The target is the SMC-Scp complex subunit ScpB from Phascolarctobacterium succinatutens.

Target sequence: MYLDKMTGALEAVLFAAGEPVSVAELADLLQLEKPQVWELVSELKKSYEAESRGLMLRETAGCFQLVTKPVYYNVLLGLGRKKEVKLTNASLETLAIVAFKQPVTRAEMEAIRGVKVDGVLNTLLDLGLVVEAGRKKALG

Starting minibinder: SDDELNEGFTFTIKKTIGESMIELLVGYLEFIEKIEKAEEEEDEEALEELMEQKEDVGKQIRELLNSQ

The two are predicted to dock like this:
Amino acid sequence: MYLDKMTGALEAVLFAAGEPVSVAELADLLQLEKPQVWELVSELKKSYEAESRGLMLRETAGCFQLVTKPVYYNVLLGLGRKKEVKLTNASLETLAIVAFKQPVTRAEMEAIRGVKVDGVLNTLLDLGLVVEAGRKKALG
Amino acid sequence: SDDELNEGFTFTIKKTIGESMIELLVGYLEFIEKIEKAEEEEDEEALEELMEQKEDVGKQIRELLNSQ
Repeated sequence: MYLDKMTGALEAVLFAAGEPVSVAELADLLQLEKPQVWELVSELKKSYEAESRGLMLRETAGCFQLVTKPVYYNVLLGLGRKKEVKLTNASLETLAIVAFKQPVTRAEMEAIRGVKVDGVLNTLLDLGLVVEAGRKKALG
Repeated sequence: SDDELNEGFTFTIKKTIGESMIELLVGYLEFIEKIEKAEEEEDEEALEELMEQKEDVGKQIRELLNSQ
């Protein structure tokens, strides 16, 4: 199916980006509707479930990223190329706000910072420094 | 239910982050607040000292993150 070839395009985009990519951005890049992107994501996740594959797809805050499977930690330690955690001053300030105000919403962080925190928050979530603690459903 | 967006997501520090890291982060925020106050009071000596202390705490935070 042509969807199998589009799954390859999704994989290529996620690999080349090297950082989390939102469903909206993926939809724009692949010229697809969001439901189609979700279908491709589902297929790609399934293909990585095989034990012969070393990568997995991680979803964080509505974004997707290719990462290595936890089971290969020891092999990867032998590589000796630890990824240095690079926190900008903006990221560090936001992390400090979460530490002090937690549990805190995005809107509350933005009110304190005076700017949007989407990028910084995604970075902190990706690094595993911040987690979603709860949610308030907005139902119509 | 379904994949409707939630506007009220709350965020916390990951539980595996120890109390030492939290104390450093809170201290970092306190220095930011003191720096803003020193700027308003035009206290250049305090400002220089506070900025150095903030940078030192920031370095400690980054080192601790990279050691875990």

All structures and binding effects described here are computed predictions, and none has been measured.

## Round 1: F11P

The predicted effect of the binder substitution F11P is strongly negative. F11 lies in the binder's strand, where its backbone hydrogen-bonds to target V104 and its ring nestles among target M109, L121, L125, V130 and E132. The variant cannot be placed reliably on the target. Proline lacks both the ring and a backbone NH, so it probably disrupts packing and strand pairing together. The starting design remains the parent sequence.

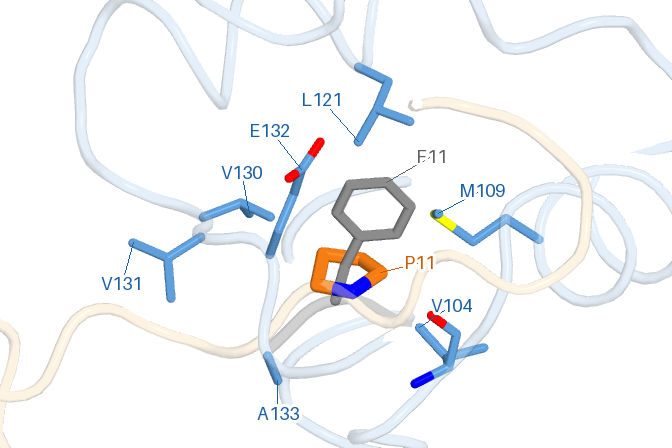
F11P near target V104, M109 and L121, laid onto the earlier pose, with the old side chain gray, the new one orange and target residues blue. The close-ups each come from a single predicted structure, whose polar contacts are dashed; the text counts only contacts that most of the models share.

## Round 2: R62W

R62W underperforms the parent sequence in silico and is dropped. From the binder's second helix, R62 hydrogen-bonds to target N89 and the backbone of target L87. With tryptophan, no dependable binding mode emerges, perhaps because a rigid indole cannot reproduce arginine's flexible polar reach.

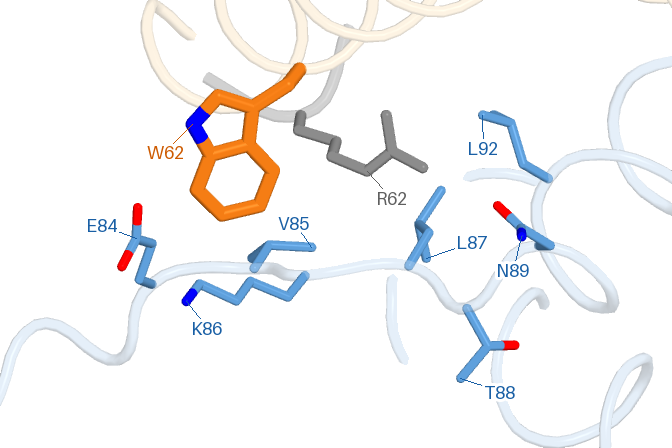
R62W beside target L87, T88 and N89.

## Round 3: E4F+I13F+I32S

E4F+I13F+I32S comes out far behind in the prediction and is discarded. Binder E4 has no stable contact, but strand residue I13 fits against target L95, V98, A99 and Q102, and I32 in the first helix meets target E93. The variant's placement is uncertain. Crowding at position 13 is plausible, though no substitution is tested alone.

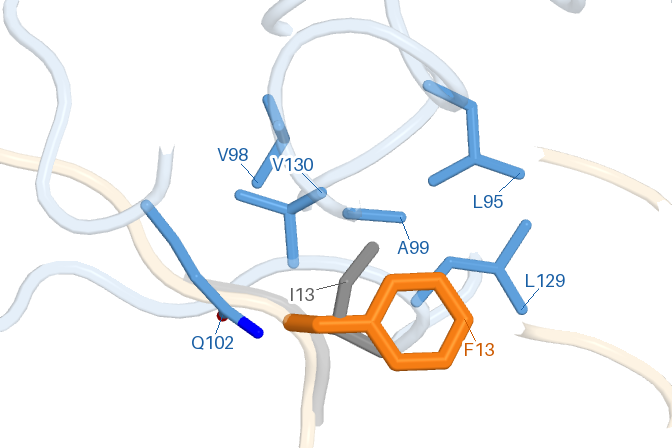
I13F among target L95, V98, A99 and Q102.

## Round 4: D2P+E4W+V26I

D2P+E4W+V26I is expected to enhance affinity and becomes the parent sequence. In the binder's N-terminal loop, W4 reaches target L121 and N122, whereas E4 had no lasting partner. Position 2 still makes no stable contact, and I26 rests on target F100 as valine did. Extra nonpolar surface at 4 or 26 may help, but the contributions cannot be separated.

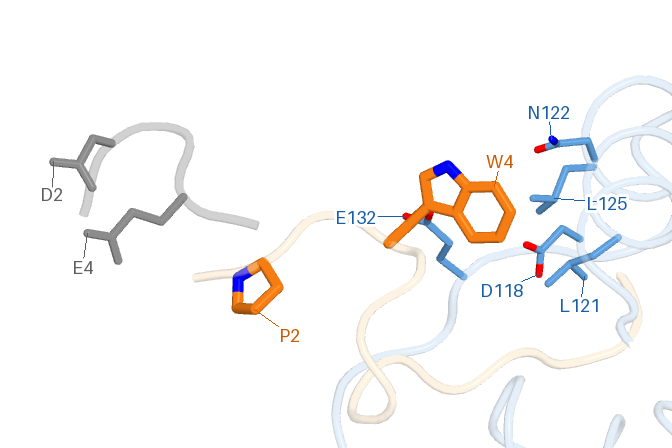
E4W and D2P with target L121 and N122, the old binder laid onto the new pose.

## Round 5: L29F

L29F outperforms the parent sequence in silico and is carried forward. In the first helix, phenylalanine touches the same target residues as leucine: A96, I97 and F100. Nearby, binder I26 gains contact with target A99, and binder Y28 with target A96. The larger ring probably fills this hydrophobic patch better and helps seat the helix.

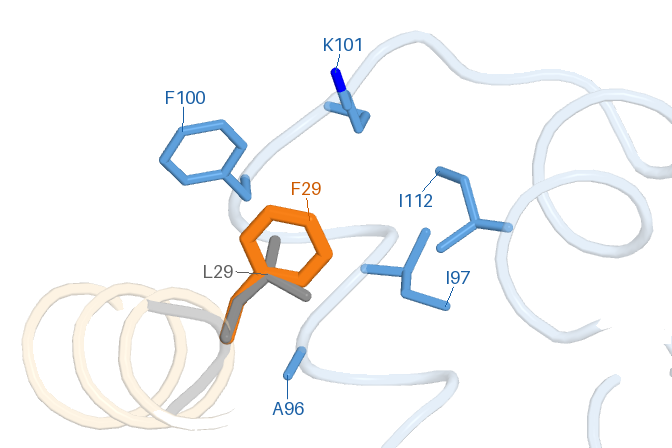
L29F against target A96, I97 and F100, the old binder laid onto the new pose.

## Round 6: L5K

The predicted effect of L5K is neutral, and it is not kept. Binder loop residue L5 makes a backbone hydrogen bond to target R106, while lysine only grazes target R106 and D118. That bond seems to contribute little.

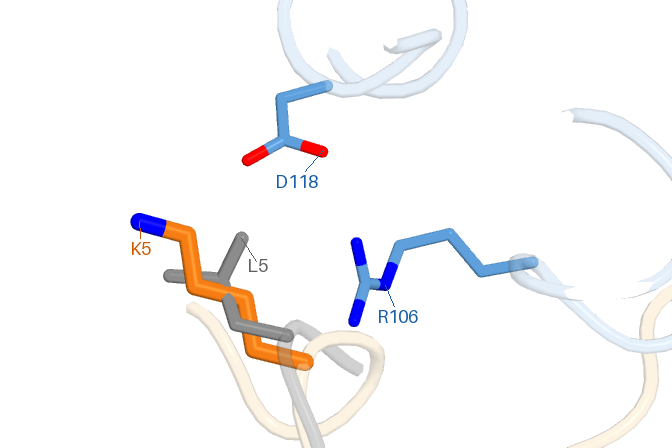
L5K near target R106 and D118.

## Round 7: T10R+I13M+F29Y

T10R+I13M+F29Y comes out level in the prediction, so the parent sequence stands. Binder R10 keeps the backbone pairing with target A133 and G134, but loses threonine's packing against target V104 and its additional bond to G134. Binder M13 and Y29 retain their predecessors' contacts, suggesting that a flexible hydrophobic chain at 13 and another aromatic at 29 both fit.

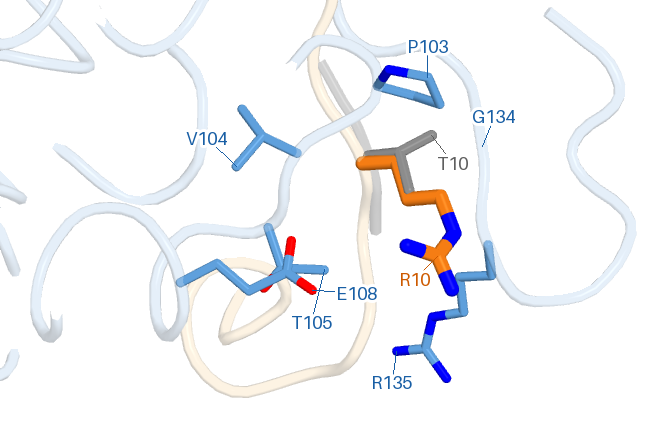
T10R near target P103, V104 and G134, the old binder laid onto the new pose.

## Round 8: L25F+I26L+E30W+I61P

L25F+I26L+E30W+I61P is expected to reduce affinity sharply and is set aside. In the parent sequence, L25, I26 and, marginally, E30 face the target helix spanning L95 to F100, while I61 meets target L92. The variant yields no trustworthy complex. Proline may break the binder's second helix, and the new rings may crowd the first.

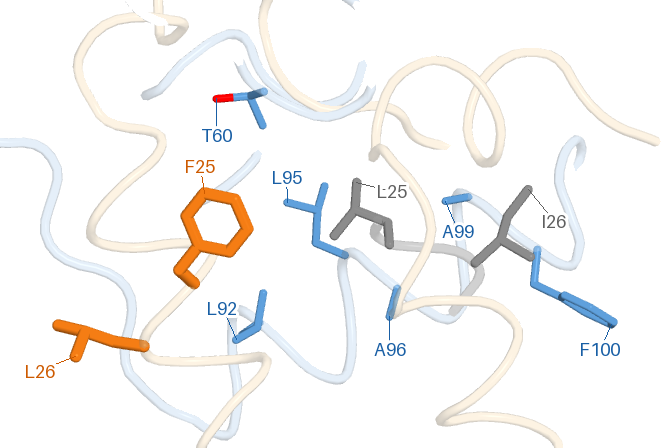
L25F and I26L near target L95, A99 and F100, laid onto the earlier pose.

## Round 9: L5N+F9Y+F11L+T12M

In silico, L5N+F9Y+F11L+T12M performs about like the parent sequence, which is retained. Binder L11 preserves the backbone bond to target V104 but packs only against target L121. Binder Y9 keeps phenylalanine's contacts, M12 still pairs with target V131 while leaving target P103, and N5 merely brushes target R106. A smaller hydrophobic residue at 11 appears tolerable in this combination.

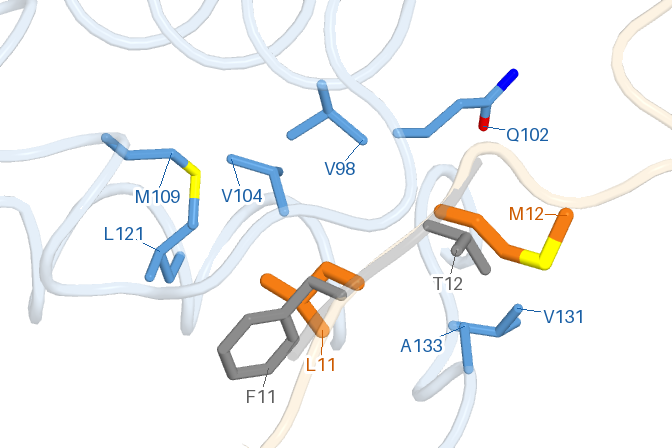
F11L and T12M with target V104, L121 and V131.

## Round 10: F9Y+T10G+T12K+K14N

F9Y+T10G+T12K+K14N comes out ahead in the prediction, and all four substitutions enter the parent sequence. Just past the strand, binder N14 adds hydrogen bonds to the backbone of target P70 and G128 while staying paired with target L129. Binder K12 trades packing on target P103 for V131. G10 retains only its backbone pairing, and Y9 loosens from target E132 and R135. Asparagine's short amide is a plausible source of the gain, although it is not isolated.

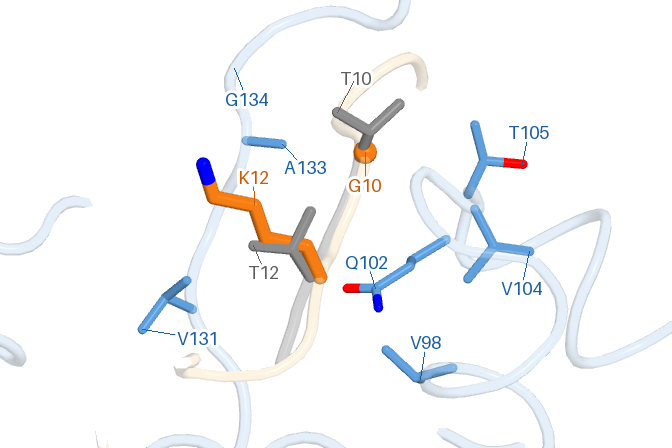
T10G and T12K along target V131, A133 and G134, the old binder laid onto the new pose.

## Round 11: G10N+K12R+N14D+F29Q

The predicted effect of G10N+K12R+N14D+F29Q is negative, and the set is dropped. Binder D14 loses the bonds to target P70 and G128, consistent with aspartate lacking a side-chain donor. Binder Q29 gives up target I97 and K101, and R12 no longer packs against target V131. New contacts from binder N10 to target P103 and K136 apparently do not compensate.

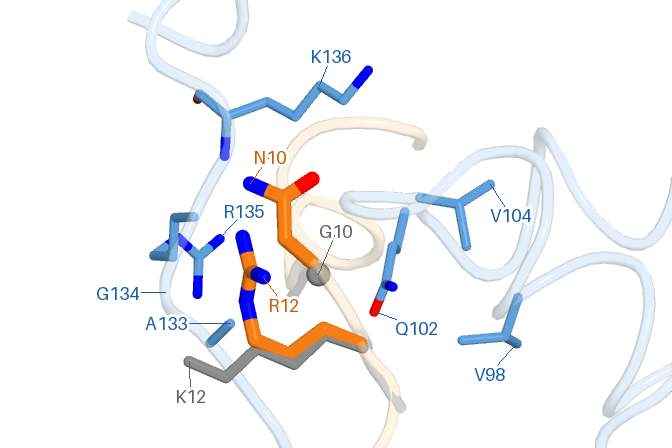
K12R and G10N near target Q102, A133 and K136.

## Round 12: N6D+Y9K+F29V

N6D+Y9K+F29V underperforms in silico, leaving the parent sequence in place. Salt bridges form from binder D6 to target R135 and from binder K9 to target E132. However, V29 falls short of target I97 and K101, and binder I26 loses target A99. The lost helix packing probably outweighs the charge pairs, which often add little at a protein surface.

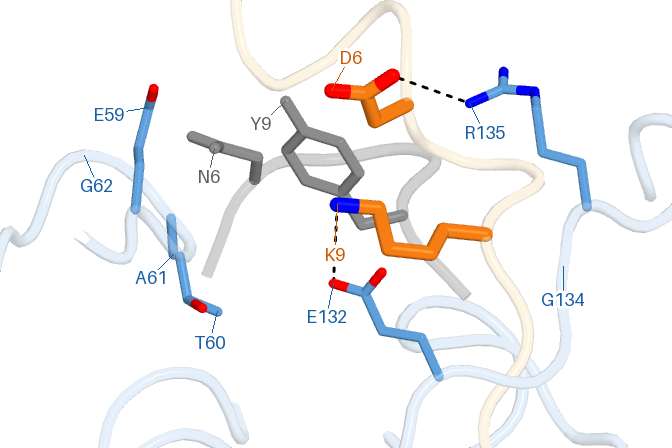
Y9K and N6D beside target E132 and R135.

## Round 13: W4F+Y9W+G10F+F29T

A large reduction in affinity is expected for W4F+Y9W+G10F+F29T, which is not adopted. Binder W4 has no stable contact in this parent sequence, nor does its replacement. W9 and F10 add extensive packing around target G134 and R135. T29 bonds to the backbone of target A96 but loses target I97 and K101, and binder I26 again leaves target A99. Weaker helix packing may contribute, but the contacts do not explain the size of the drop.

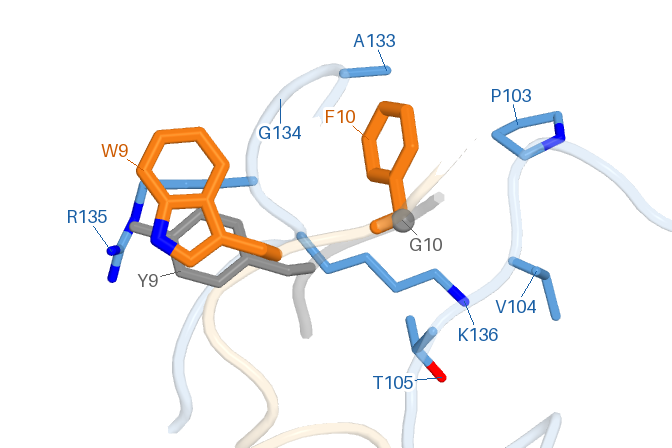
G10F and Y9W near target P103, G134 and R135, the old binder laid onto the new pose.

## Round 14: Y9F+F11M+K12E

Y9F+F11M+K12E is expected to leave affinity about unchanged and is not kept. Binder M11 holds the bond to target V104 and lies against target V98, M109, L125 and E132, apparently standing in for the ring. Position 9 remains peripheral. Binder E12 keeps lysine's contacts despite the reversed charge, suggesting that charge matters little there.

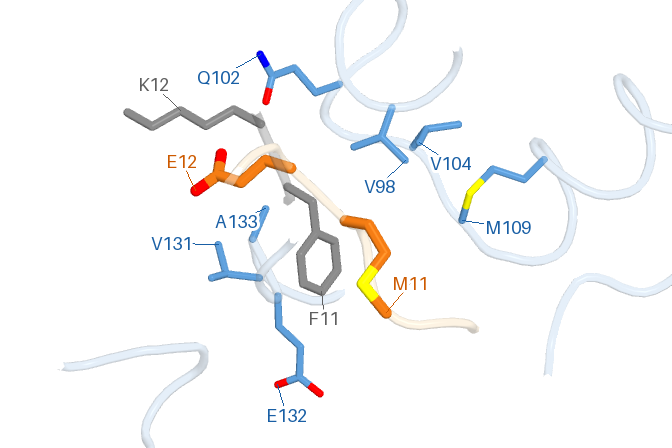
F11M and K12E with target V104, M109 and V131.

## Round 15: D3A+L5S+Y9E

D3A+L5S+Y9E roughly ties with the parent sequence in silico and does not replace it. Binder positions 3 and 5 have no persistent contact before or after, and position 9 only skims the target. Binder K12 shifts its packing from target V131 to P103, and L65 loses target L129, with no evident net cost.

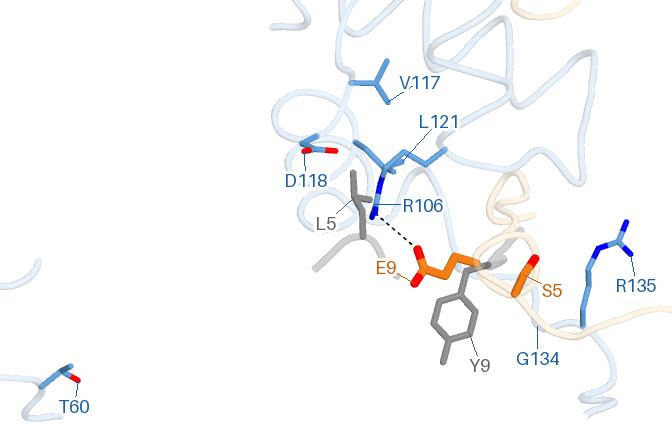
Y9E and L5S near target R106, G134 and R135.

## Round 16: F11S+N14T+Y28D

F11S+N14T+Y28D falls far behind in the prediction and is rejected. No convincing bound arrangement is found. Serine removes the ring that faces target M109 and L121, threonine removes the amide at 14, and aspartate puts a negative charge where binder Y28 meets target L92, E93 and A96. Lost hydrophobic burial and repulsion from E93 could both contribute.

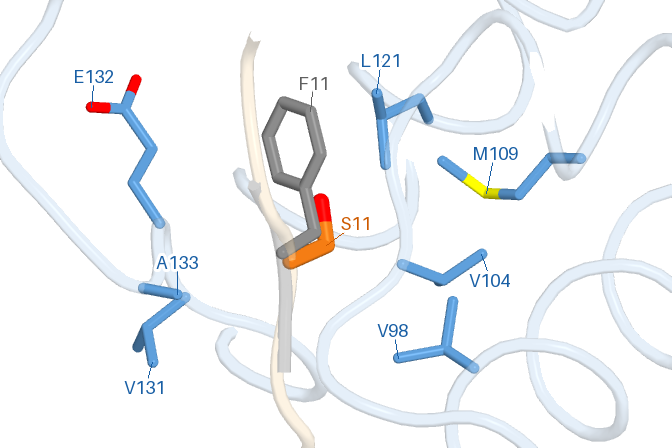
F11S facing target V104, M109 and L121.

## Round 17: I13L+L25F+F29Q+R62Q

For I13L+L25F+F29Q+R62Q, the predicted effect is strongly negative, and the parent sequence stays. Binder L13 keeps isoleucine's contacts, but Q29 touches only target F100, F25 and Y28 lose target A96, and I26 loses target A99. Binder Q62 still bonds to target L87 but no longer to N89. The pattern suggests a poorly seated first helix, without singling out one substitution.

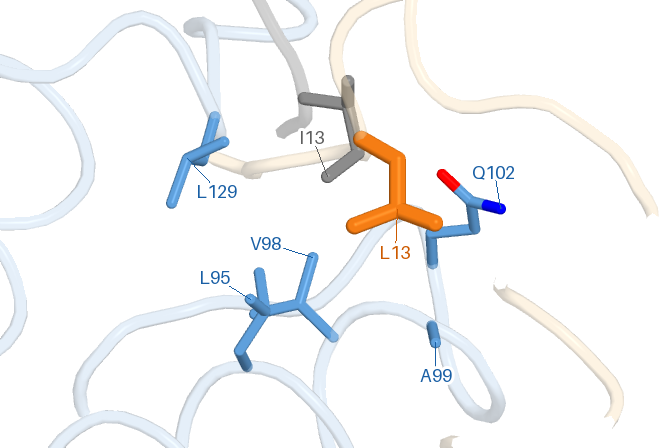
I13L among target L95, V98, A99 and Q102.

## Round 18: N14D+T16R+K54R+L65I

N14D+T16R+K54R+L65I underperforms in silico and is not carried forward. Binder D14 again lacks the bonds to target P70 and G128, and R16 loses the backbone bond that threonine made to target N74. Contacts at 54 and 65 in the second helix are unchanged, which points to the loop as the likelier cause.

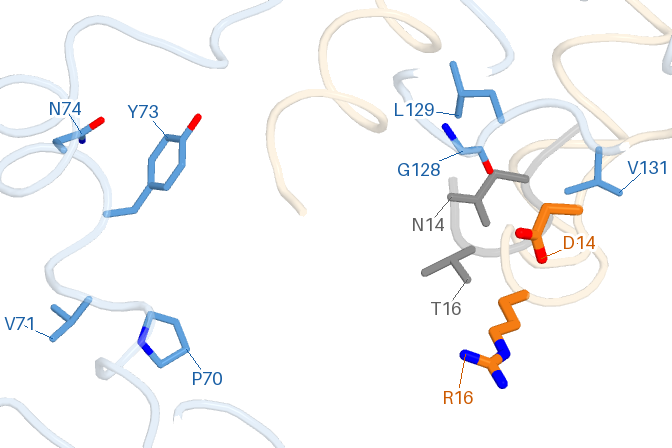
N14D and T16R near target P70, N74 and G128.

## The final design

The best design is the parent sequence from round 10, which carries D2P+E4W+F9Y+T10G+T12K+K14N+V26I+L29F. It comes out far ahead of the start in the prediction, and its interface is modelled with confidence.

Final sequence: SPDWLNEGYGFKINKTIGESMIELLIGYFEFIEKIEKAEEEEDEEALEELMEQKEDVGKQIRELLNSQ

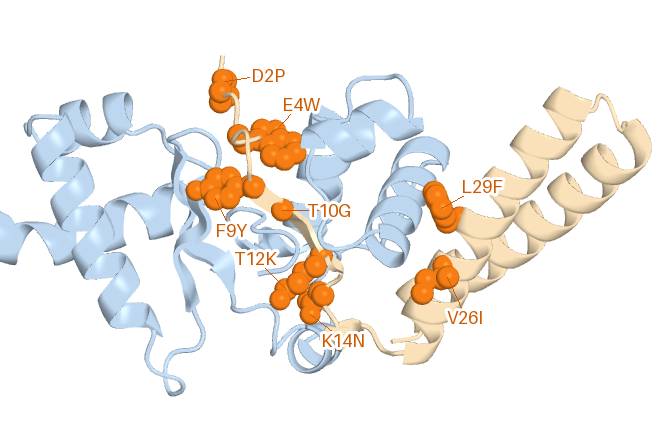
The final complex, with the target pale blue, the binder pale orange and side chains that differ from the start as orange spheres.

## What the target wants from a binder

The predictions favor a binder whose residues 10 to 14 pair, backbone to backbone, with target V104, L129, V131, A133 and G134. Position 11 suits phenylalanine, with leucine or methionine tolerated in combinations, and position 13 suits isoleucine or methionine. Positions 9 and 12 accept varied side chains. In the following loop, the favored design uses N14 and T16 to hydrogen-bond to the target.

On the first helix, the predictions favor an aromatic residue at 29 against target A96, I97 and F100, where L29F is the only gain traced to a single substitution. Aliphatic residues at 25 and 26 and tyrosine at 28 extend that surface. On the second helix, arginine is preferred at 62, where it reaches target L87 and N89.

The predictions disfavor proline at 11 and tryptophan at 62. On the weaker evidence of combined substitutions, they also disfavor small or polar nonaromatic residues at 29, serine at 11, aspartate at 14 or 28, phenylalanine at 13 or 25, and proline at 61. Added salt bridges or rings around the start of the strand do not rescue designs that give up packing at 29.